The target was a thioredoxin domain-containing protein from Bacteroidales. Its site spanned the region around a Cys-Pro-Pro-Cys motif and nearby loops and strands, mixing nonpolar and charged residues.

Target sequence: MKKYLLASLLALLAFVGKAQEDNSDIVKVGDTMPSFTIVSDNGSKLQSASLKGKVILVNFFATWCPPCQKELAAVQQTLWPKYKNNKDFVLLVIGREHSDADLQKYNEKKGFDFPLYPDKDRAIFGAFAKNLIPRGYLVGKDGKIIYTSKGYTDEEFAELMTKIEGALK

Starting nanobody (VHH): QLQLVESGGGLVQAGGSMRLSCAASGSISDLWMGWHRQAPGKQRELVAAIYGDGTDYDDSVKGRFTISRDNTKNTVYLQMNSLKVEDTAVYYCARINGEGRNGQNYWGQGTQVTVSS

Modelled complex:
């Protein structure tokens, strides 16, 4: 009887609180940022190669994603005012599976001051990860990923801000 | 703590359909909910996730699987069509972590799905 109770408790503890890594990551710290092109509805293009030498934050979200809303509110309140005029910093907030029209309608309600970029076919996101948002990728001036995030916490956002500051020095 | 109980697994022939259900002990309306699967010798992987009207699918199941939920019953569903032998796995209902890379998913006990050729 004691063996079965211990086995049952261990099984319950294993199901509750056990961290189960999923296989959702494609790029990680130390990797080179994938090449991509953002294509707007009007046909204009932003090529990632044109951003060489910058500190880049690539942030993936969806308009329906609640932790994404918390993150973008934090970007609006602290990150964007601090870095929007820094020539060495680029913020790419990318709407996974959203068109420009989707993002325009969304931002009419939210009022964010930073640009939102489309990824209608999910091709840009798919170079970084398989699924799940929000995701952030901080890229140093040498083109290497120096920090990644998955989900949102205030603590990890503060860590990101520190990494940005360090990368810009 | 949220309790998650899966049902609906079993044996099905390739090309067939099956529906999994996950009953939650409390409200799921404000949560990322999902289905993961783990085949023998492989890592557990996301199959599908849902929050509100938003969904996220692994590429291997797009067009074949549909995640849905009924918030009044606190239940998440996975409709699996055009099943392949490769879909054979234990399927786990999850409350998916949206709280950072150090957070944890919370899992049900799993239900076996076996697809025979």
């Amino acid at each position: 009887m004691k063996k079965y109770l211990l086995a049952s408790l261990l099984a319950l503890l294993a199901f509750v609180g056990k961290a189960q890594e999923d296989n959702s990551d494609i790029v990680k710290v130390g990797d080179t940022m994938p090449s991509f092109t953002i294509v707007s509805d009007n046909g204009s293009k932003l090529q990632s190669a044109s951003l060489k030498g910058k500190v880049i934050l690539v942030n993936f979200f969806a308009t329906w994603c609640p932790p994404c809303q918390k993150e973008l509110a934090a970007v609006q309140q602290t990150l964007w005012p601090k870095y929007k005029n820094n020539k060495d910093f680029v913020l790419l907030v990318i709407g996974r599976e959203h068109s420009d029209a989707d993002l325009q309608k969304y931002n009419e309600k939210k009022g964010f001051d930073f640009p939102l970029y489309p990824d209608k076919d999910r091709a840009i996101f798919g170079a970084f990860a398989k699924n799940l948002i929000p995701r952030g990728y901080l890229v140093g001036k040498d083109g290497k990923i120096i920090y990644t995030s998955k989900g949102y916490t205030d603590e990890e956002f503060a860590e990101l801000m520190t990494k940005i500051e360090g990368a810009l020095k | 703590q949220l309790q998650l109980v899966e049902s609906g697994g079993g044996l099905v022939q390739a090309g067939g359909s099956m529906r999994l259900s996950c009953a939650a002990s409390g409200s799921i309306s404000d949560l990322w909910m999902g289905w993961h699967r783990q085949a023998p010798g492989k890592q557990r992987e996301l199959v599908a996730a849902i929050y509100g009207d938003g969904t996220d699918y692994d590429d291997s199941v797009k067009g074949r699987f549909t995640i849905s939920r009924d918030n009044t019953k606190n239940t998440v569903y996975l409709q699996m069509n055009s099943l392949k032998v490769e879909d054979t796995a234990v399927y786990y209902c999850a409350r998916i972590n949206g709280e950072g890379r150090n957070g944890q998913n919370y899992w049900g006990q799993g239900t076996q799905v076996t697809v025979s050729s």

All structures and binding outcomes were computed, not measured. Numbering ran sequentially along each chain, without an antibody scheme. Substitutions were made in the binder, always on the running best, and the contact partners named belonged to the target.

Trial 1 put tryptophan in place of Gly54 (CDR2), which grazed Trp64, and leucine in place of Gly100 (CDR3), which skimmed Lys150 through Thr153 and Glu156. The predicted effect was negative. No reliable pose emerged; one or both glycine sites may have lacked room for bulk.

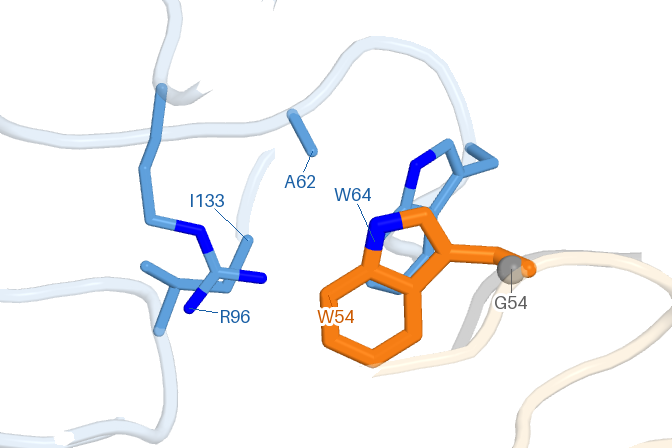
Tryptophan (new, orange) in place of Gly54 (old, gray), overlaid on the earlier pose near target Trp64, Arg96 and Ile133 (blue). Only one of the repeated predictions is pictured each time, with dashes for its possible hydrogen bonds; the text counts only contacts that most of the models share.

Trial 2 put serine in place of Asp56 (CDR2), which formed salt bridges with Arg96 and Arg122, and aspartate in place of Asn102 (CDR3), whose backbone hydrogen-bonded to Glu156. The pair was predicted to impair binding. The pose was uncertain, but lost charge pairing or repulsion from Glu156 could have contributed.

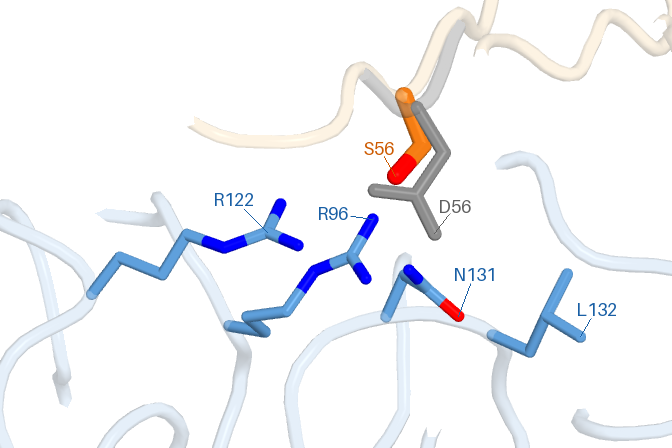
Serine in place of Asp56, overlaid near target Arg96 and Arg122.

Trial 3 put phenylalanine in place of both Trp32 (CDR1), which rested against Trp64, and Gly98 (CDR3), which shared a backbone hydrogen bond with Tyr152. The variant was predicted to bind far more tightly and became the running best. Phe32 met Leu132, Phe98 settled against Leu132, Ile133, Arg135, Lys150 and Gly151, and binder Gly100 gained a backbone hydrogen bond with Lys150. Burial of the added ring plausibly helped, although neither substitution was tested alone.

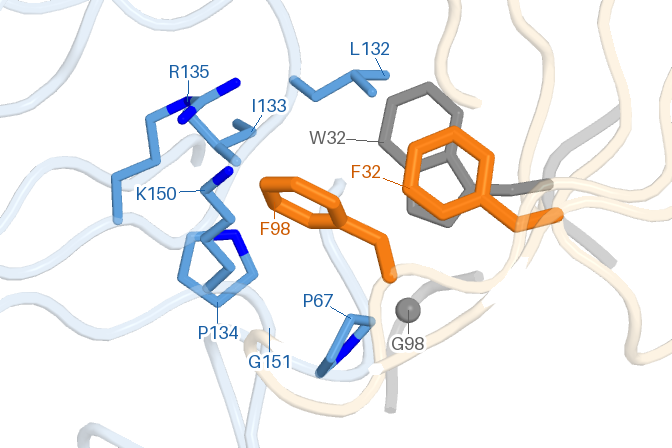
Phenylalanine in place of Gly98 and Trp32, with target Leu132, Ile133, Arg135 and Lys150.

Trial 4 tested aspartate in place of Gly54, still beside Trp64, and proline in place of Phe98, which lay against the Ile133 and Gly151 patch. The change was predicted to be strongly deleterious. In a different pose, Asp54 touched Pro66 and Pro67 and paired with Lys70, while Pro98 contacted Trp64 and Arg96. The new salt bridge apparently could not offset the lost aromatic packing.

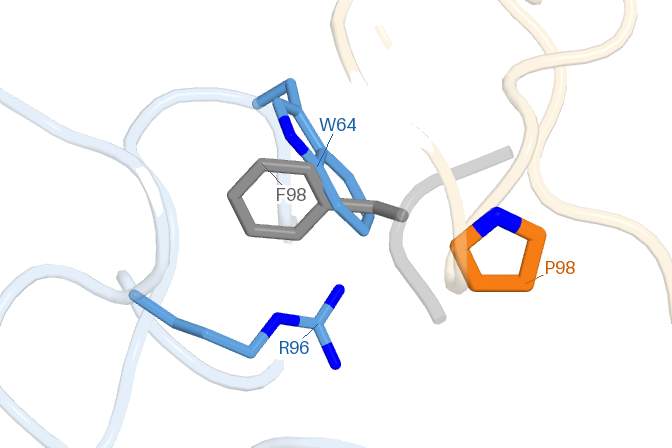
Proline in place of Phe98, with the old binder overlaid on the new pose near target Trp64 and Arg96.

Trial 5 put tryptophan in place of Phe98, on that same patch, and tyrosine in place of Gln104 (CDR3), which had no lasting contact. Together they were predicted to destabilize the complex greatly. Trp98 kept the same neighbors and hydrogen-bonded to the Ile133 backbone, Tyr104 stayed unengaged, and binder Arg101 lost its hydrogen bond to the Thr148 backbone. The larger ring may have displaced the loop.

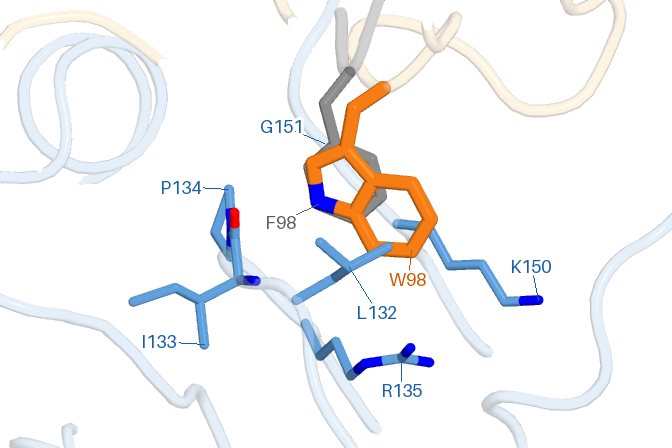
Tryptophan in place of Phe98, with target Leu132, Ile133 and Gly151.

Trial 6 combined alanine in place of Tyr57 (CDR2), which brushed Arg122, with lysine in place of Gly100, backbone-bonded to Lys150. The predicted effect was strongly negative. No dependable pose was found, though lysine might have crowded or repelled Lys150.

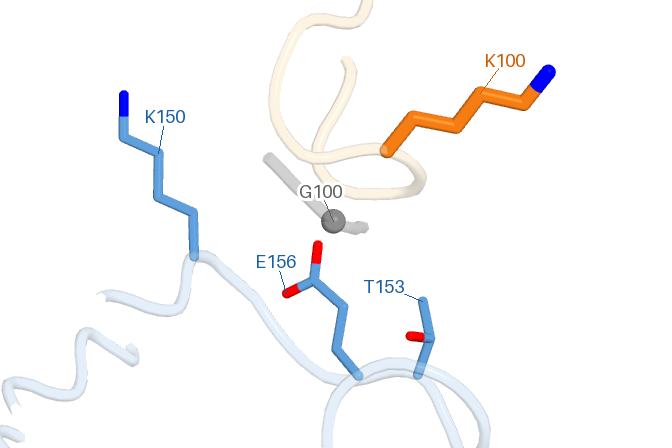
Lysine in place of Gly100, overlaid near target Lys150, Thr153 and Glu156.

Trial 7 put glutamate in place of Phe98, against Ile133, and isoleucine in place of Arg101 (CDR3), which hydrogen-bonded to Tyr147 and Thr148 and paired with Glu156 and Glu159. This variant was predicted to bind far more weakly. Its pose was unresolved; placing charge on a largely nonpolar patch and removing salt bridges were both plausible costs.

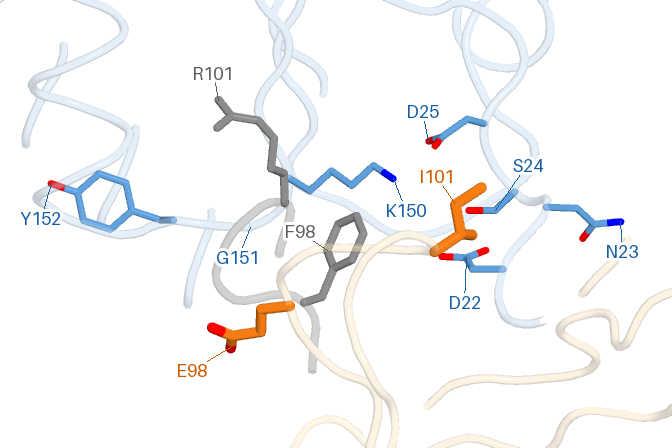
Isoleucine in place of Arg101 and glutamate in place of Phe98, overlaid near target Asp22, Lys150 and Tyr152.

Trial 8 introduced glutamate in place of Gly54, near Trp64, and alanine in place of Phe98, against Ile133 and its neighbors. The substitutions were predicted to impair binding severely. Contacts could not be assigned, but a methyl group probably covered little of the surface the ring had occupied.

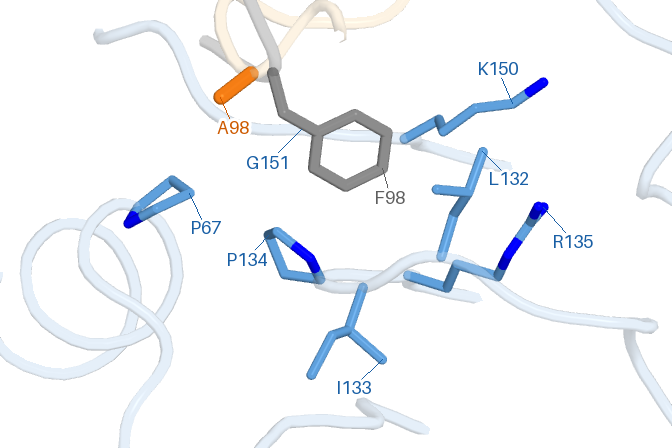
Alanine in place of Phe98, with target Leu132, Ile133 and Gly151.

Trial 9 put tryptophan in place of Tyr57, lightly touching Arg122, and serine in place of Gly103 (CDR3), which had no stable partner. The pair was predicted to be beneficial and was carried forward. The Trp57 backbone hydrogen-bonded to Arg122, while Ser103 remained free of the target. The indole may have repositioned the backbone, or serine may have stiffened CDR3.

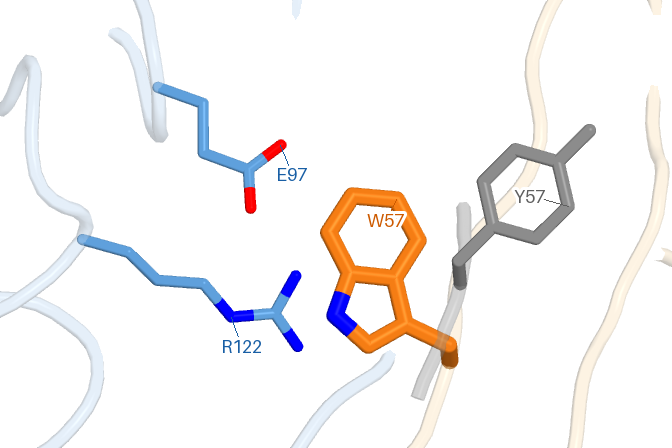
Tryptophan in place of Tyr57, with target Glu97 and Arg122.

Trial 10 put aspartate in place of both Glu99, which skimmed Lys150, Gly151 and Thr153, and Asn105, which grazed Lys18. The predicted effect of these CDR3 substitutions was sharply negative. No trustworthy pose resulted, and the faint earlier contacts did not explain the loss.

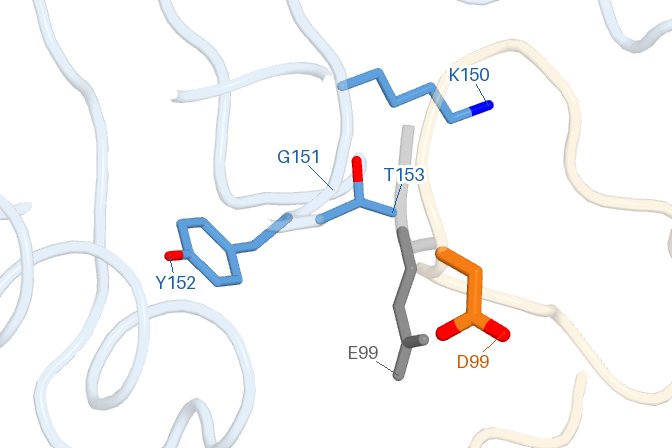
Aspartate in place of Glu99, with target Lys150 through Thr153.

Trial 11 tested phenylalanine in place of Tyr51 (CDR2), which leaned on Pro66 and Pro67, and methionine in place of Gly54, beside Trp64. They were predicted to destabilize the complex markedly. With the pose uncertain, the missing hydroxyl and the added side chain remained alternative explanations.

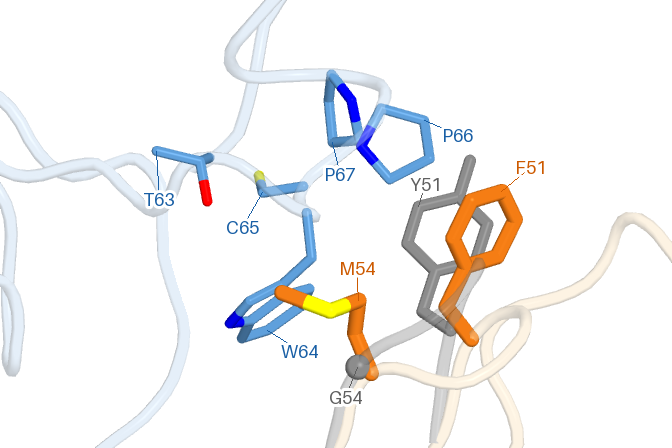
Phenylalanine in place of Tyr51 and methionine in place of Gly54, overlaid near target Trp64, Pro66 and Pro67.

Trial 12 put tyrosine in place of both Trp57, backbone-bonded to Arg122, and Phe98, on the Ile133 patch. The variant was predicted to bind much more weakly. Tyr57 only brushed Arg122, Tyr98 exchanged Arg135 contact for packing and a hydrogen bond at Pro134, and binder Lys62 paired with Glu97. These gains apparently did not repay the lost Arg122 bond or the cost of burying a hydroxyl.

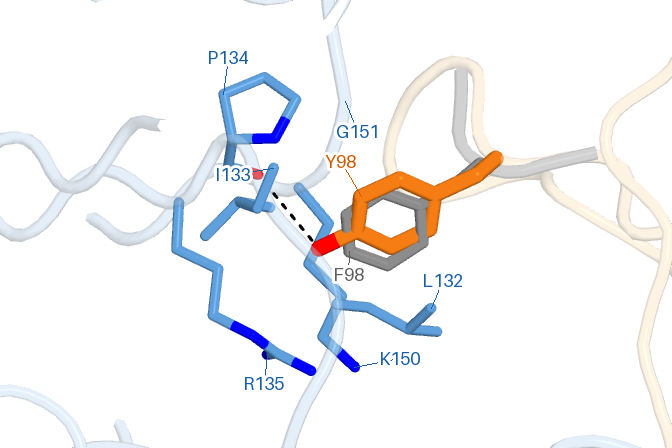
Tyrosine in place of Phe98, with target Ile133, Pro134 and Arg135.

Trial 13 put threonine in place of Gly100, backbone-bonded to Lys150, and tryptophan in place of Tyr106 (CDR3), which grazed Lys18. The combination was predicted to be highly deleterious. Neither new residue held a contact, binder Asp56 lost Asn131, and Phe98 lost Ile133 and Arg135. A branched side chain may have distorted a turn that relied on glycine.

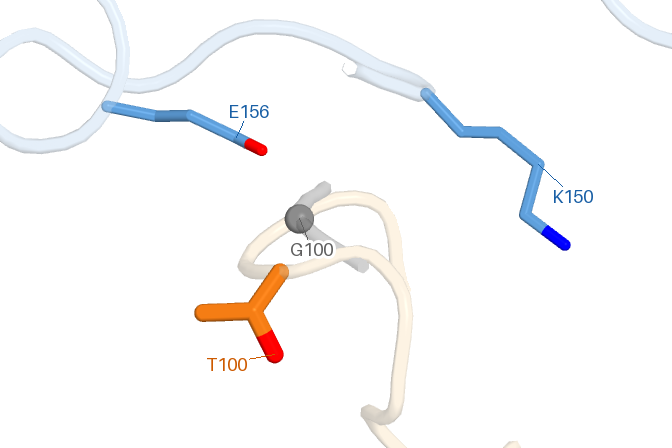
Threonine in place of Gly100, with target Lys150 and Glu156.

Trial 14 put tyrosine in place of both Phe98, on the Ile133 patch, and Gln104, now just reaching Ala19. The predicted effect was negative. Tyr98 again bonded to the Pro134 backbone and left Arg135, while Tyr104 found no partner. With Trp57 retained, the result further suggested that position 98 disfavored a hydroxyl.

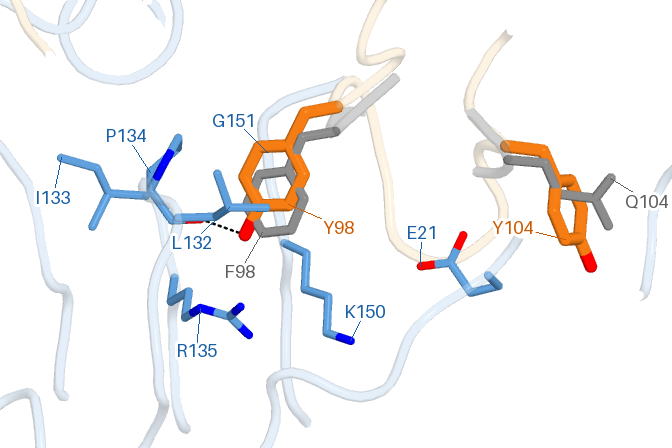
Tyrosine in place of Phe98 and Gln104, with target Glu21, Pro134 and Arg135.

Trial 15 put phenylalanine in place of Gln104 and aspartate in place of Asn105, which lightly touched Ala19 and Lys18, respectively. The pair was predicted to improve binding and joined the running best. The pose shifted: Phe104 lay against Gln20, Asp22 and Leu132 and shared a backbone hydrogen bond with Gln20, while Asp105 met Ala19. Binder Phe32 gained Pro66, framework Arg44 bonded to Gln20, Tyr51 traded Pro67 for Trp64, and Phe98 left Leu132 and Ile133. Engaging the target's N-terminal segment probably outweighed those losses.

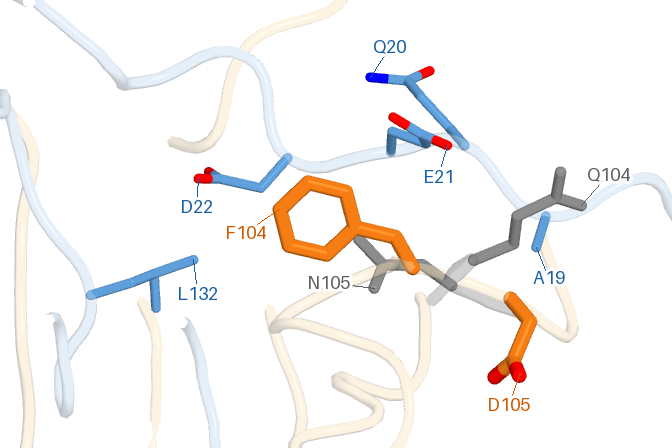
Phenylalanine in place of Gln104 and aspartate in place of Asn105, with target Ala19, Gln20, Asp22 and Leu132.

Trial 16 put tyrosine in place of Trp57, which contacted Glu97 and Arg122, and glycine in place of Ser103, which skimmed Gln20 through Asp22. This reversal of trial 9 was predicted to impair binding greatly. Tyr57 kept only marginal contact with Arg122, and Gly103 had none. Lost packing and hydrogen bonding at position 57 were a likely cause, although serine's share was not isolated.

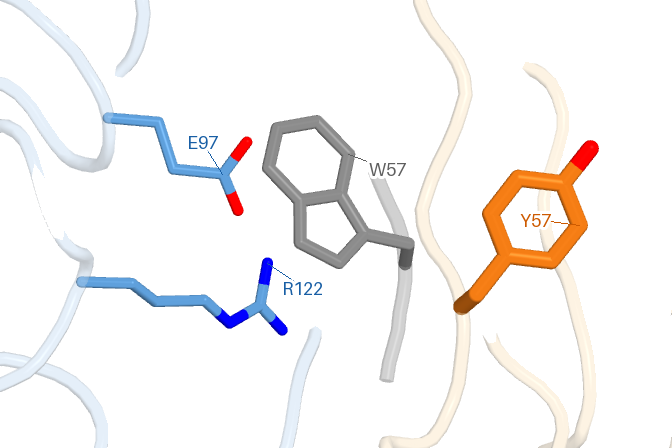
Tyrosine in place of Trp57, with target Glu97 and Arg122.

The overall best came from trial 15 and carried Phe32, Trp57, Phe98, Ser103, Phe104 and Asp105. Its interface was modelled with confidence, and it was predicted to bind far more tightly than the start.

Final sequence: QLQLVESGGGLVQAGGSMRLSCAASGSISDLFMGWHRQAPGKQRELVAAIYGDGTDWDDSVKGRFTISRDNTKNTVYLQMNSLKVEDTAVYYCARINFEGRNSFDYWGQGTQVTVSS

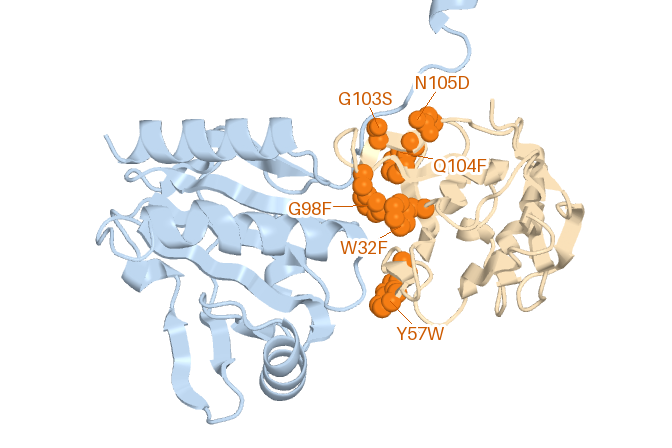
The final complex, with the target pale blue, the binder pale orange and the substituted side chains as orange spheres.

Overall, the predictions favored aromatic binder residues across the site: Phe98 against Pro67, Pro134 and Gly151, Phe32 and Tyr51 around the cysteine motif, Phe104 between Gln20 and Leu132, and Trp57 beside Glu97. Polar anchors accompanied them, with acidic Asp56 facing Arg96 and Arg122, Arg101 bonding to Thr148, and Asn102 bonding to the Pro134 and Gly151 backbones. Because substitutions came in pairs, individual preferences remained inferences. Within that limit, the predictions favored keeping glycine at binder positions 54 and 100, preserving the charges of Asp56 and Arg101, and avoiding smaller, larger or more polar replacements for Phe98.